The surface covered by the binder, on an HNH nuclease domain-containing protein, combined exposed aromatic and aliphatic side chains with charged residues and backbone groups available for hydrogen bonding. The binder was an 89-residue helical miniprotein. All structures and outcomes described here were computed, and none was tested by experiment.

Target sequence: MINYIELFSYRDGEIFYKLAPKRKPGLLGLSAGTKRNDGYVIVKINGERFYRHRIIWTMFNGSIPGGKVIDHINGIAGDDRIENLRLADTIINAKNQKKNSKNSSGFNGVNLYRNGKWRVSSGNTHIGYYDSLDEAVKAREEFNMKNGFTWRHGK

Starting binder sequence: QSADESYLEAALGLMLRLINAKKNGDEEDVKTLINSLSNLIKEYDLSEEELEEVARKIKNGDESFELSVEEVKEAFKEAEEAQKIVEAQ

Predicted complex (target, then binder):
């Protein structure tokens, strides 16, 4: 297993080389990764490709359990700030948990409510009820963008 | 320095999520949030006092910011206790 903490330092959703590859000493201190067309950032280590958000998660939390993925809370791939990352079930695992769990969506604050509706909350605030999971997730993301994450940029 | 403030803001974001995860009963998210917070505090030597000050500044400029200074203190203490447990193992 690659020890990411020895290779990189973390800052504001980016990782920076603490140890440059021997054949590329000029990378020392530079941000690692190349942005793909879909927004994901890819870091090459010894010829192998890794997702930056998975590297960042692993640096803070250790290995990713089987059946889990790392999700972007605001839905923006490439926004790899640790506070925007969460452990989530795969689509297959989310369906199985739907049968047995109160939090069947895999998205924090988005919970299946009665009659197929989705109840959305963030912090202490009830945001609303929505007819589809997609609408509910968008509503929570818009609320968090306005009220949770904009505070770091507006002051 | 600007690097210190971005780490403080990241920690505050994790603390806000931690409070919400506890209210939602999401035990897995609570565990991972405490781990992330503890490691961020340790790696970048973040102080409770700096976190409280940044939280006050944010709240003064954004009334919707729902993380109190007392909640910052509680989350910081919880992250420190988690780190002590890891170090004792």
């Amino acid at each position: 297993m690659i020890n990411y903490i020895e290779l990189f330092s973390y800052r504001d959703g980016e990782i920076f080389y603490k140890l440059a590859p021997k054949r590329k000493p000029g990378l020392l201190g530079l941000s690692a990764g190349t942005k793909r067309n879909d927004g994901y950032v890819i870091v090459k280590i010894n010829g192998e490709r890794f997702y930056r958000h998975r590297i960042i998660w692993t640096m803070f939390n250790g290995s990713i359990p089987g059946g889990k993925v790392i999700d972007h809370i605001n839905g923006i791939a490439g926004d790899d700030r640790i506070e925007n990352l969460r452990l989530a079930d795969t689509i297959i695992n989310a369906k199985n948990q739907k049968k047995n769990s109160k939090n069947s969506s895999g998205f924090n604050g988005v919970n299946l409510y009665r009659n197929g509706k989705w109840r959305v909350s963030s912090g202490n605030t009830h945001i609303g009820y929505y007819d589809s999971l997609d609408e509910a997730v968008k509503a929570r993301e818009e609320f968090n963008m306005k009220n949770g994450f904009t505070w770091r940029h507006g002051k | 320095q600007s690097a210190d403030e971005s780490y403080l803001e990241a920690a505050l974001g994790l603390m806000l999520r931690l409070i919400n995860a506890k209210k939602n009963g999401d035990e897995e998210d609570v565990k991972t949030l405490i781990n992330s917070l503890s490691n961020l505090i340790k790696e970048y030597d973040l102080s409770e006092e700096e976190l409280e000050e940044v939280a006050r500044k944010i709240k003064n400029g954004d009334e919707s910011f729902e993380l109190s200074v007392e909640e910052v203190k509680e989350a910081f203490k919880e992250a420190e206790e988690a780190q002590k447990i890891v170090e004792a193992q």

In the starting model, binder helix 1 met a target segment running from Tyr10 to Asp12, as well as the region around Glu83. Helix 2 lay against the target's Trp57, Phe60 and Asn61, while binder Ile58 and Phe65 rested on target Trp151. Each round altered the best design so far, termed the incumbent, and was judged against it.

The first round introduced Y7E in helix 1, where Tyr7 had hydrogen-bonded to the backbone of target Tyr10 and leaned on target Arg11. The variant was predicted to associate far less readily than the incumbent and was discarded. It could not be placed reliably, but glutamate plausibly lacked both the reach and the flat packing surface of tyrosine.

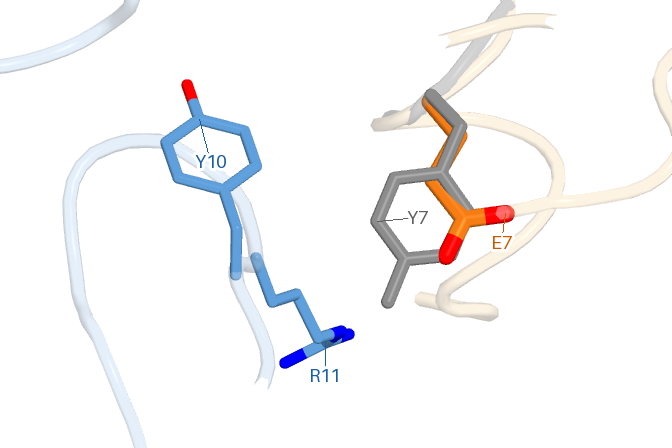
Y7E overlaid on the earlier pose beside target Tyr10 and Arg11, with the old side chain gray, the new one orange and target residues blue. Each close-up shows one of several predicted models, with close polar atoms joined by dashes; the text counts only contacts that most of the models share.

Round two tested R17I+N20S in the same helix. Arg17 had lain against target Ile73 and hydrogen-bonded to the backbone of Glu83 and Leu85, whereas Asn20 had no lasting partner. With both changes applied, predicted binding was greatly reduced, and the incumbent stood. No dependable arrangement emerged. An isoleucine side chain cannot donate arginine's hydrogen bonds, which offered a likely explanation, although the two changes were not separated.

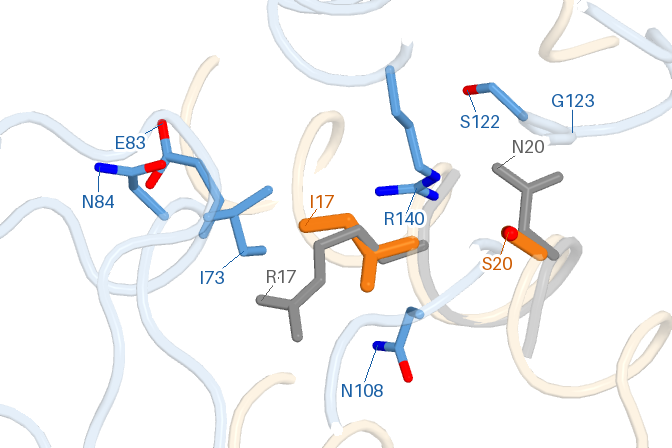
R17I+N20S overlaid on the earlier pose, with target residues including Ile73, Glu83 and Asn84.

Round three made S64L at a binder loop position that had no consistent contact with the target. Expected binding went down, and serine was retained. The variant's placement was uncertain, and the contacts did not explain the loss.

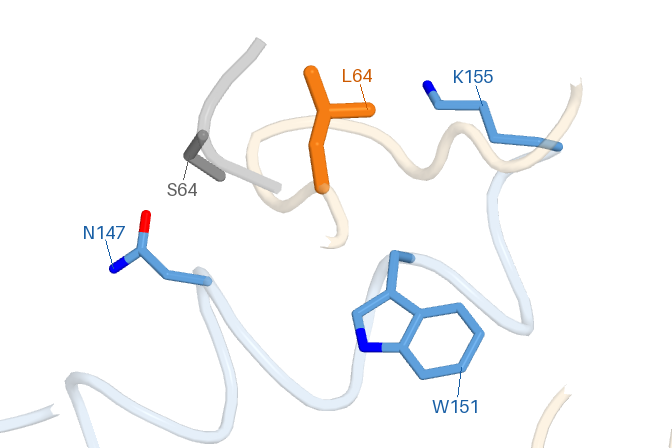
S64L overlaid on the earlier pose near target Asn147, Trp151 and Lys155.

Round four introduced S36T in helix 2, where Ser36 had hydrogen-bonded to target Asn61. This variant was predicted to associate far more readily and became the incumbent. Thr36 kept the hydrogen bond and also touched target Ile82. The binder shifted, so that its Asn35 bonded to target Asn61 and its Tyr44 reached target Phe60. Threonine adds a methyl group while retaining the hydroxyl, which probably suited a site where a polar amide adjoined a hydrophobic side chain.

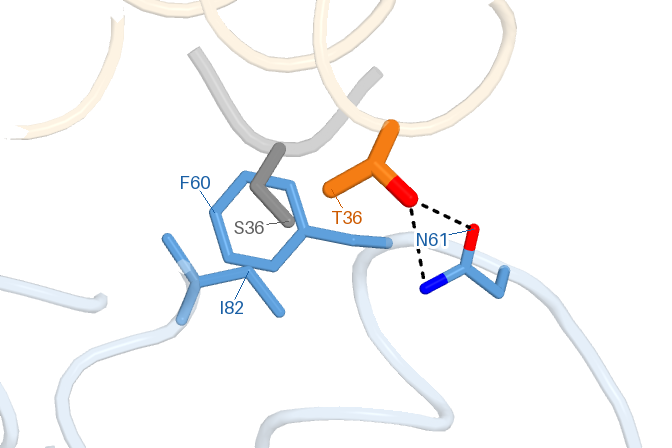
S36T with target Phe60, Asn61 and Ile82.

Round five applied S6D+E66L. Ser6, in helix 1, had rested against target Asp12, while the loop residue Glu66 had no regular partner. With this pair in place, modelled binding was much reduced, and neither change was kept. Asp6 formed a salt bridge with target Arg11 but remained against the negatively charged Asp12. Binder Ala3 also reached Arg11, and Leu66 stayed disengaged. Repulsion between the aspartates may have outweighed the salt bridge, though a cost from the loop change could not be excluded.

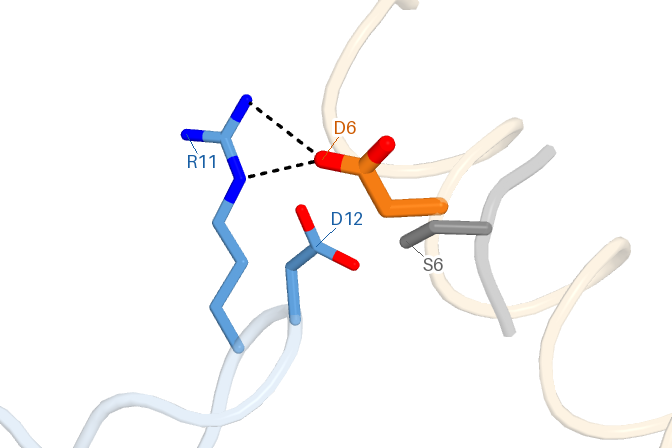
S6D with target Arg11 and Asp12.

Round six made Y7E on the Thr36 background, in which Tyr7 touched target Tyr10 and Arg11 and bonded to the Tyr10 backbone. Predicted binding fell sharply, leaving the incumbent in place. Glu7 bonded instead to the backbone of target Asp12, bringing like charges together. The binder moved, its Asn35 and Thr36 engaging target Phe60 as Tyr44 let go of it. The new bond was apparently a poor exchange for aromatic packing.

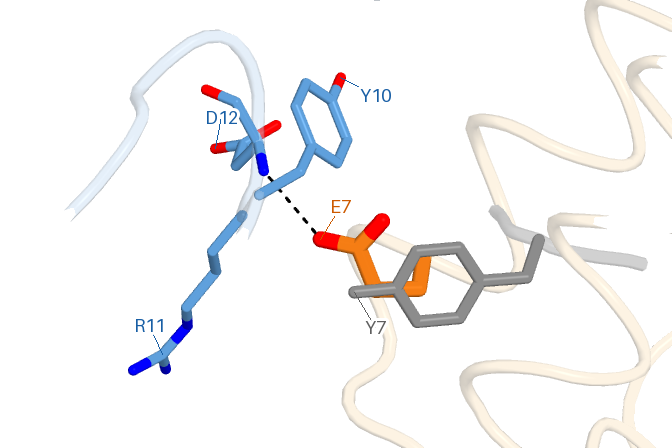
Y7E with target Tyr10, Arg11 and Asp12.

In round seven, L14H replaced a helix 1 leucine that had lain against target Glu83. The variant was expected to associate far less readily than the incumbent and was set aside. Its position on the target was unresolved. Although histidine can pair with a carboxylate, leucine had perhaps supplied a close nonpolar fit that a rigid, polar ring could not reproduce.

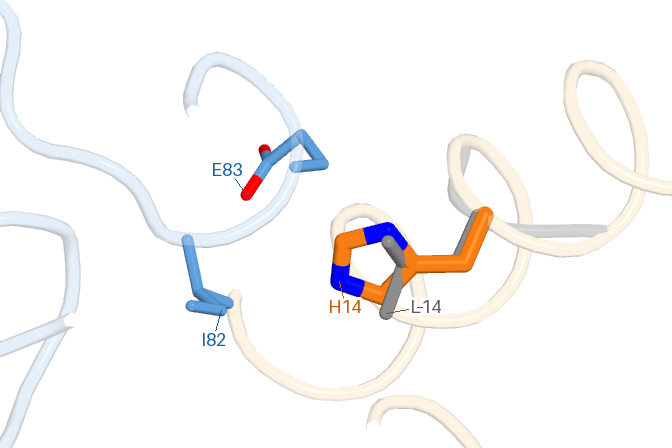
L14H overlaid on the earlier pose beside target Ile82 and Glu83.

Round eight tested N39Q in helix 2, where Asn39 had hydrogen-bonded to the backbone of target Phe60. With this change applied, computed binding was greatly weakened, so asparagine stayed. No trustworthy complex was obtained. Glutamine carries the same amide one methylene farther out, suggesting that length mattered when the partner was a relatively immobile backbone group.

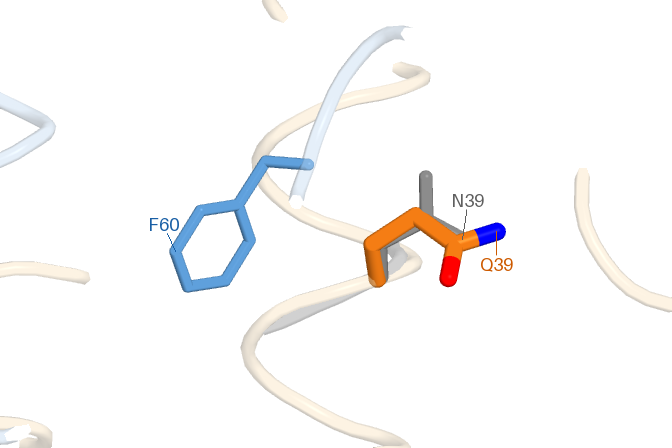
N39Q overlaid on the earlier pose beside target Phe60.

Round nine introduced D4Y+L16R. Asp4, in the loop before helix 1, had only grazed target Arg11, and Leu16, within the helix, had no persistent target contact. Making these changes sent predicted binding far down, and both were dropped. Neither new side chain engaged the target, and Arg11 lost its packing with binder Tyr7 while gaining contact with Ala3. This rearrangement might have contributed, but it could not be assigned to either change.

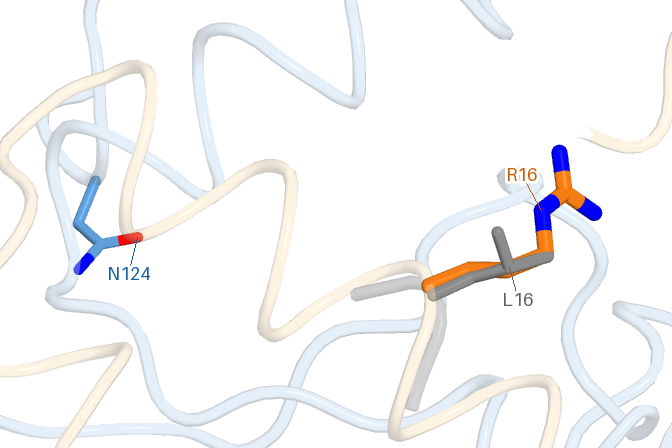
L16R with target Asn124.

Round ten applied A10Y+T36V. Ala10, in helix 1, had lightly brushed target Ile82 and Glu83, while Thr36 had bonded to Asn61 and touched Ile82. The variant was predicted to associate much less readily and was not retained. It had no well-defined placement. Tyrosine may have been too bulky for the space at position 10, and valine lacked the hydroxyl for bonding to Asn61, so either could have been responsible.

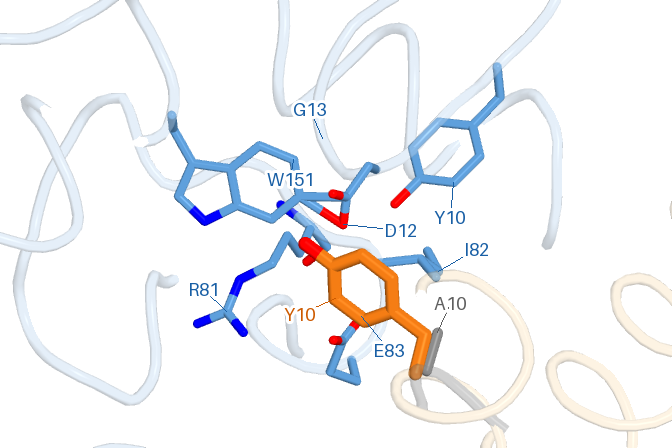
A10Y overlaid on the earlier pose, with target residues including Tyr10, Ile82, Glu83 and Trp151.

Round eleven, Y7F+T36Q, altered the binder residue that contacted target Tyr10 and Arg11 together with the one that contacted Asn61 and Ile82. With both applied, expected binding was severely reduced, and the incumbent remained. The complex was again uncertain. Phenylalanine kept the ring without its hydrogen-bonding hydroxyl, and glutamine was possibly too long for threonine's site, but their effects could not be disentangled.

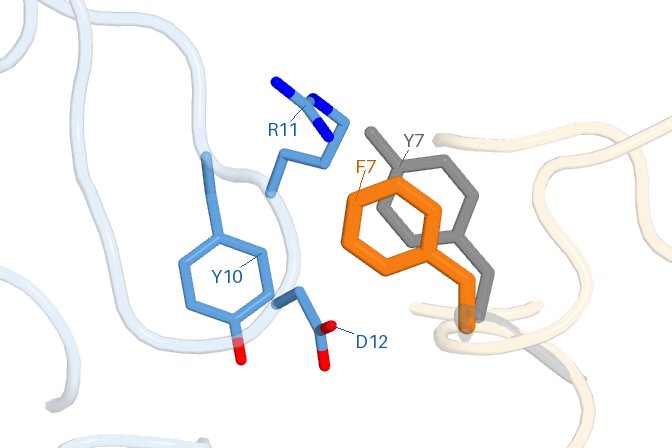
Y7F overlaid on the earlier pose beside target Tyr10, Arg11 and Asp12.

Round twelve made E9L+E43M, replacing glutamates in helices 1 and 2 that had no sustained target contact in the incumbent. Predicted binding went up, and this design, still carrying Thr36, became the incumbent. Leu9 settled against target Trp151 and Arg152, and Met43 against target Phe60. Nonpolar side chains probably covered these aromatic surfaces better than carboxylates, which favor water. Both made new contacts, and neither could be credited alone.

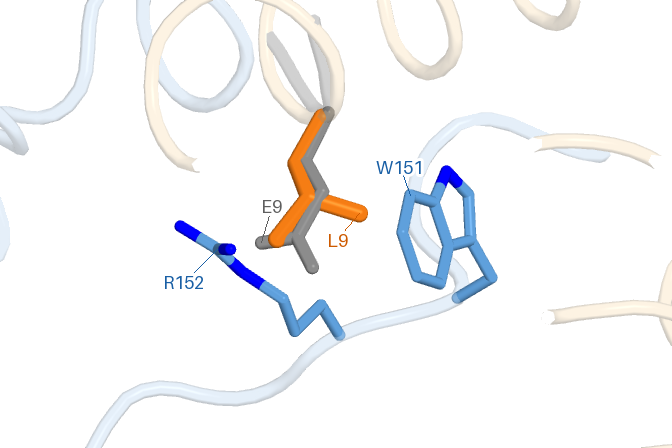
E9L with target Trp151 and Arg152, the previous binder overlaid on the new pose.

Round thirteen tested Y7E+L46F. Tyr7 had retained its contacts with target Tyr10 and Arg11, and the loop residue Leu46 had no stable partner on the target. The variant was computed to associate far less readily than the new incumbent and was rejected. Glu7 bonded to the backbone of target Asp12, close to its negative charge, while Phe46 remained disengaged. Target Phe60 again exchanged binder Tyr44 for Asn35 and Thr36. The resemblance to round six suggested that Y7E could account for the loss.

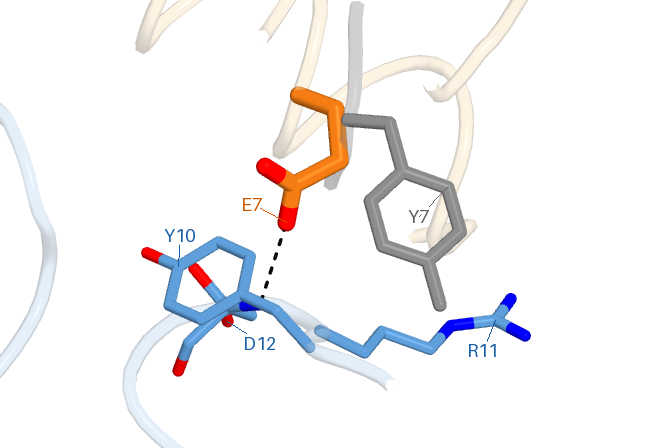
Y7E with target Tyr10, Arg11 and Asp12.

Round fourteen introduced L12I at a helix 1 position that did not consistently touch the target. With this change applied, predicted binding was greatly reduced, and leucine was kept. Ile12 found no partner either, yet the binder shifted. Its Tyr7 stopped packing against target Tyr10, its Tyr44 transferred its packing from Phe60 to Tyr10, and its Thr36 reached Phe60. Isoleucine branches close to the backbone and may have disturbed the helix or its fit within the binder, affecting the interface indirectly.

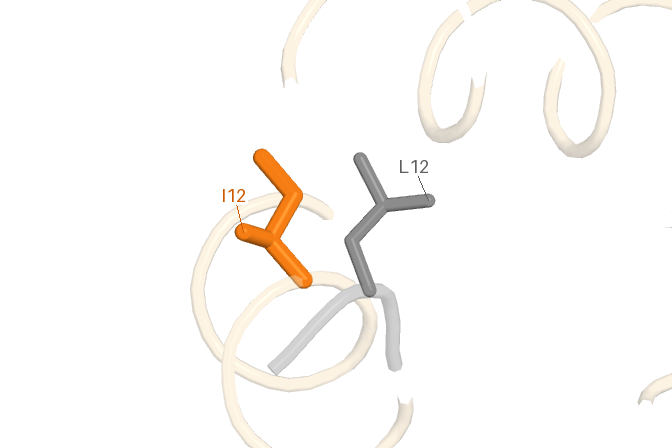
L12I with the previous binder overlaid on the new pose and no target residue near enough to draw.

Round fifteen combined Y7E+L12I, replacing the tyrosine that met target Tyr10 and Arg11 and the leucine that lay outside the interface. Modelled binding dropped steeply, and the incumbent was unchanged. Neither new residue held a target contact, and in the shifted complex binder Thr36 replaced Tyr44 against target Phe60. Each change had been unfavorable alone, and neither appeared to rescue the other.

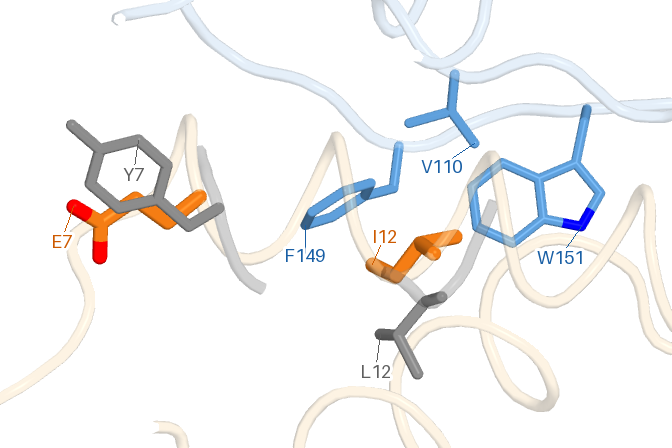
Y7E+L12I with target Val110, Phe149 and Trp151, the previous binder overlaid on the new pose.

Round sixteen applied Y7E+I41S, changing the same partner of target Tyr10 and Arg11 along with a helix 2 isoleucine that had no lasting target contact. The variant was predicted to associate far less readily and was discarded. Glu7 bonded to the backbone of target Asp12, and Ser41 did not engage the target. Close approach of like charges was not seen in every Glu7 model, so loss of tyrosine's contacts seemed the more general explanation. Any separate cost of I41S remained unknown.

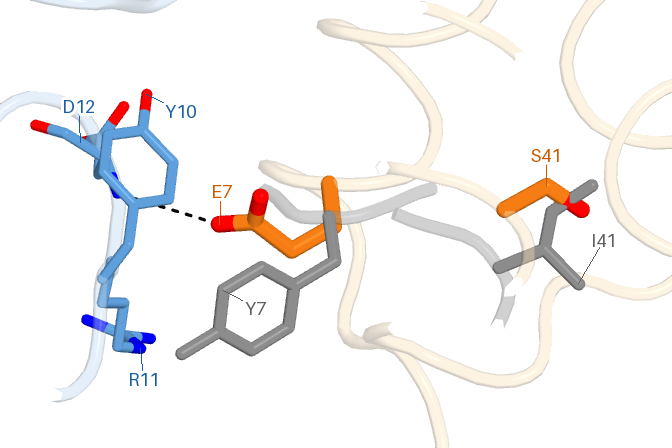
Y7E+I41S with target Tyr10, Arg11 and Asp12.

The best design overall was that of round twelve, carrying S36T+E9L+E43M. It was predicted to bind far better than the starting design, and its interface was modelled with confidence.

Final binder sequence: QSADESYLLAALGLMLRLINAKKNGDEEDVKTLINTLSNLIKMYDLSEEELEEVARKIKNGDESFELSVEEVKEAFKEAEEAQKIVEAQ

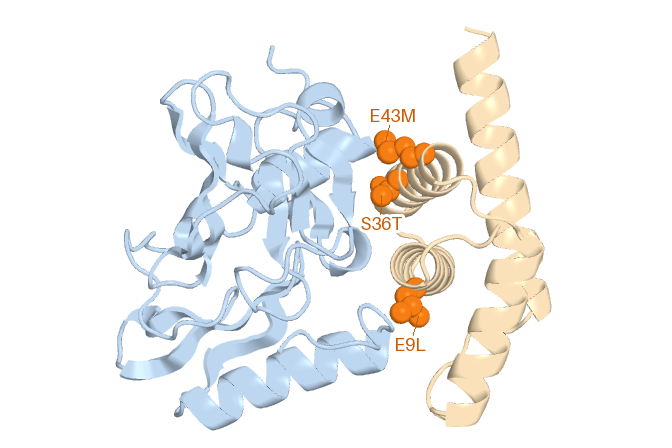
The final complex, with the target pale blue, the binder pale orange and the side chains changed by S36T+E9L+E43M as orange spheres.

Taken together, the predictions favored well-placed hydrogen bonds surrounded by nonpolar packing. On binder helix 1, this meant tyrosine at position 7 for target Tyr10 and Arg11, leucine at 14 against Glu83, and probably arginine at 17 for the backbone of Glu83 and Leu85. On helix 2, it meant threonine at 36 to serve both target Asn61 and Ile82, and the short amide of asparagine at 39 for the Phe60 backbone. Hydrophobic side chains at 9 and 43 were favored as a pair, with binder Leu9 joining Ile58 and Phe65 on target Trp151, and Met43 joining Leu40 and Tyr44 on target Phe60.

The predictions disfavored glutamate at binder position 7, histidine at 14 and a longer amide at 39. Less certainly, because the evidence came from paired changes, they argued against an acid at 6 beside target Asp12, a bulky ring at 10, and valine or glutamine at 36. They also favored retaining binder Leu12 and Ser64, where the changes tried weakened predicted binding even though neither residue had held a lasting contact with the target.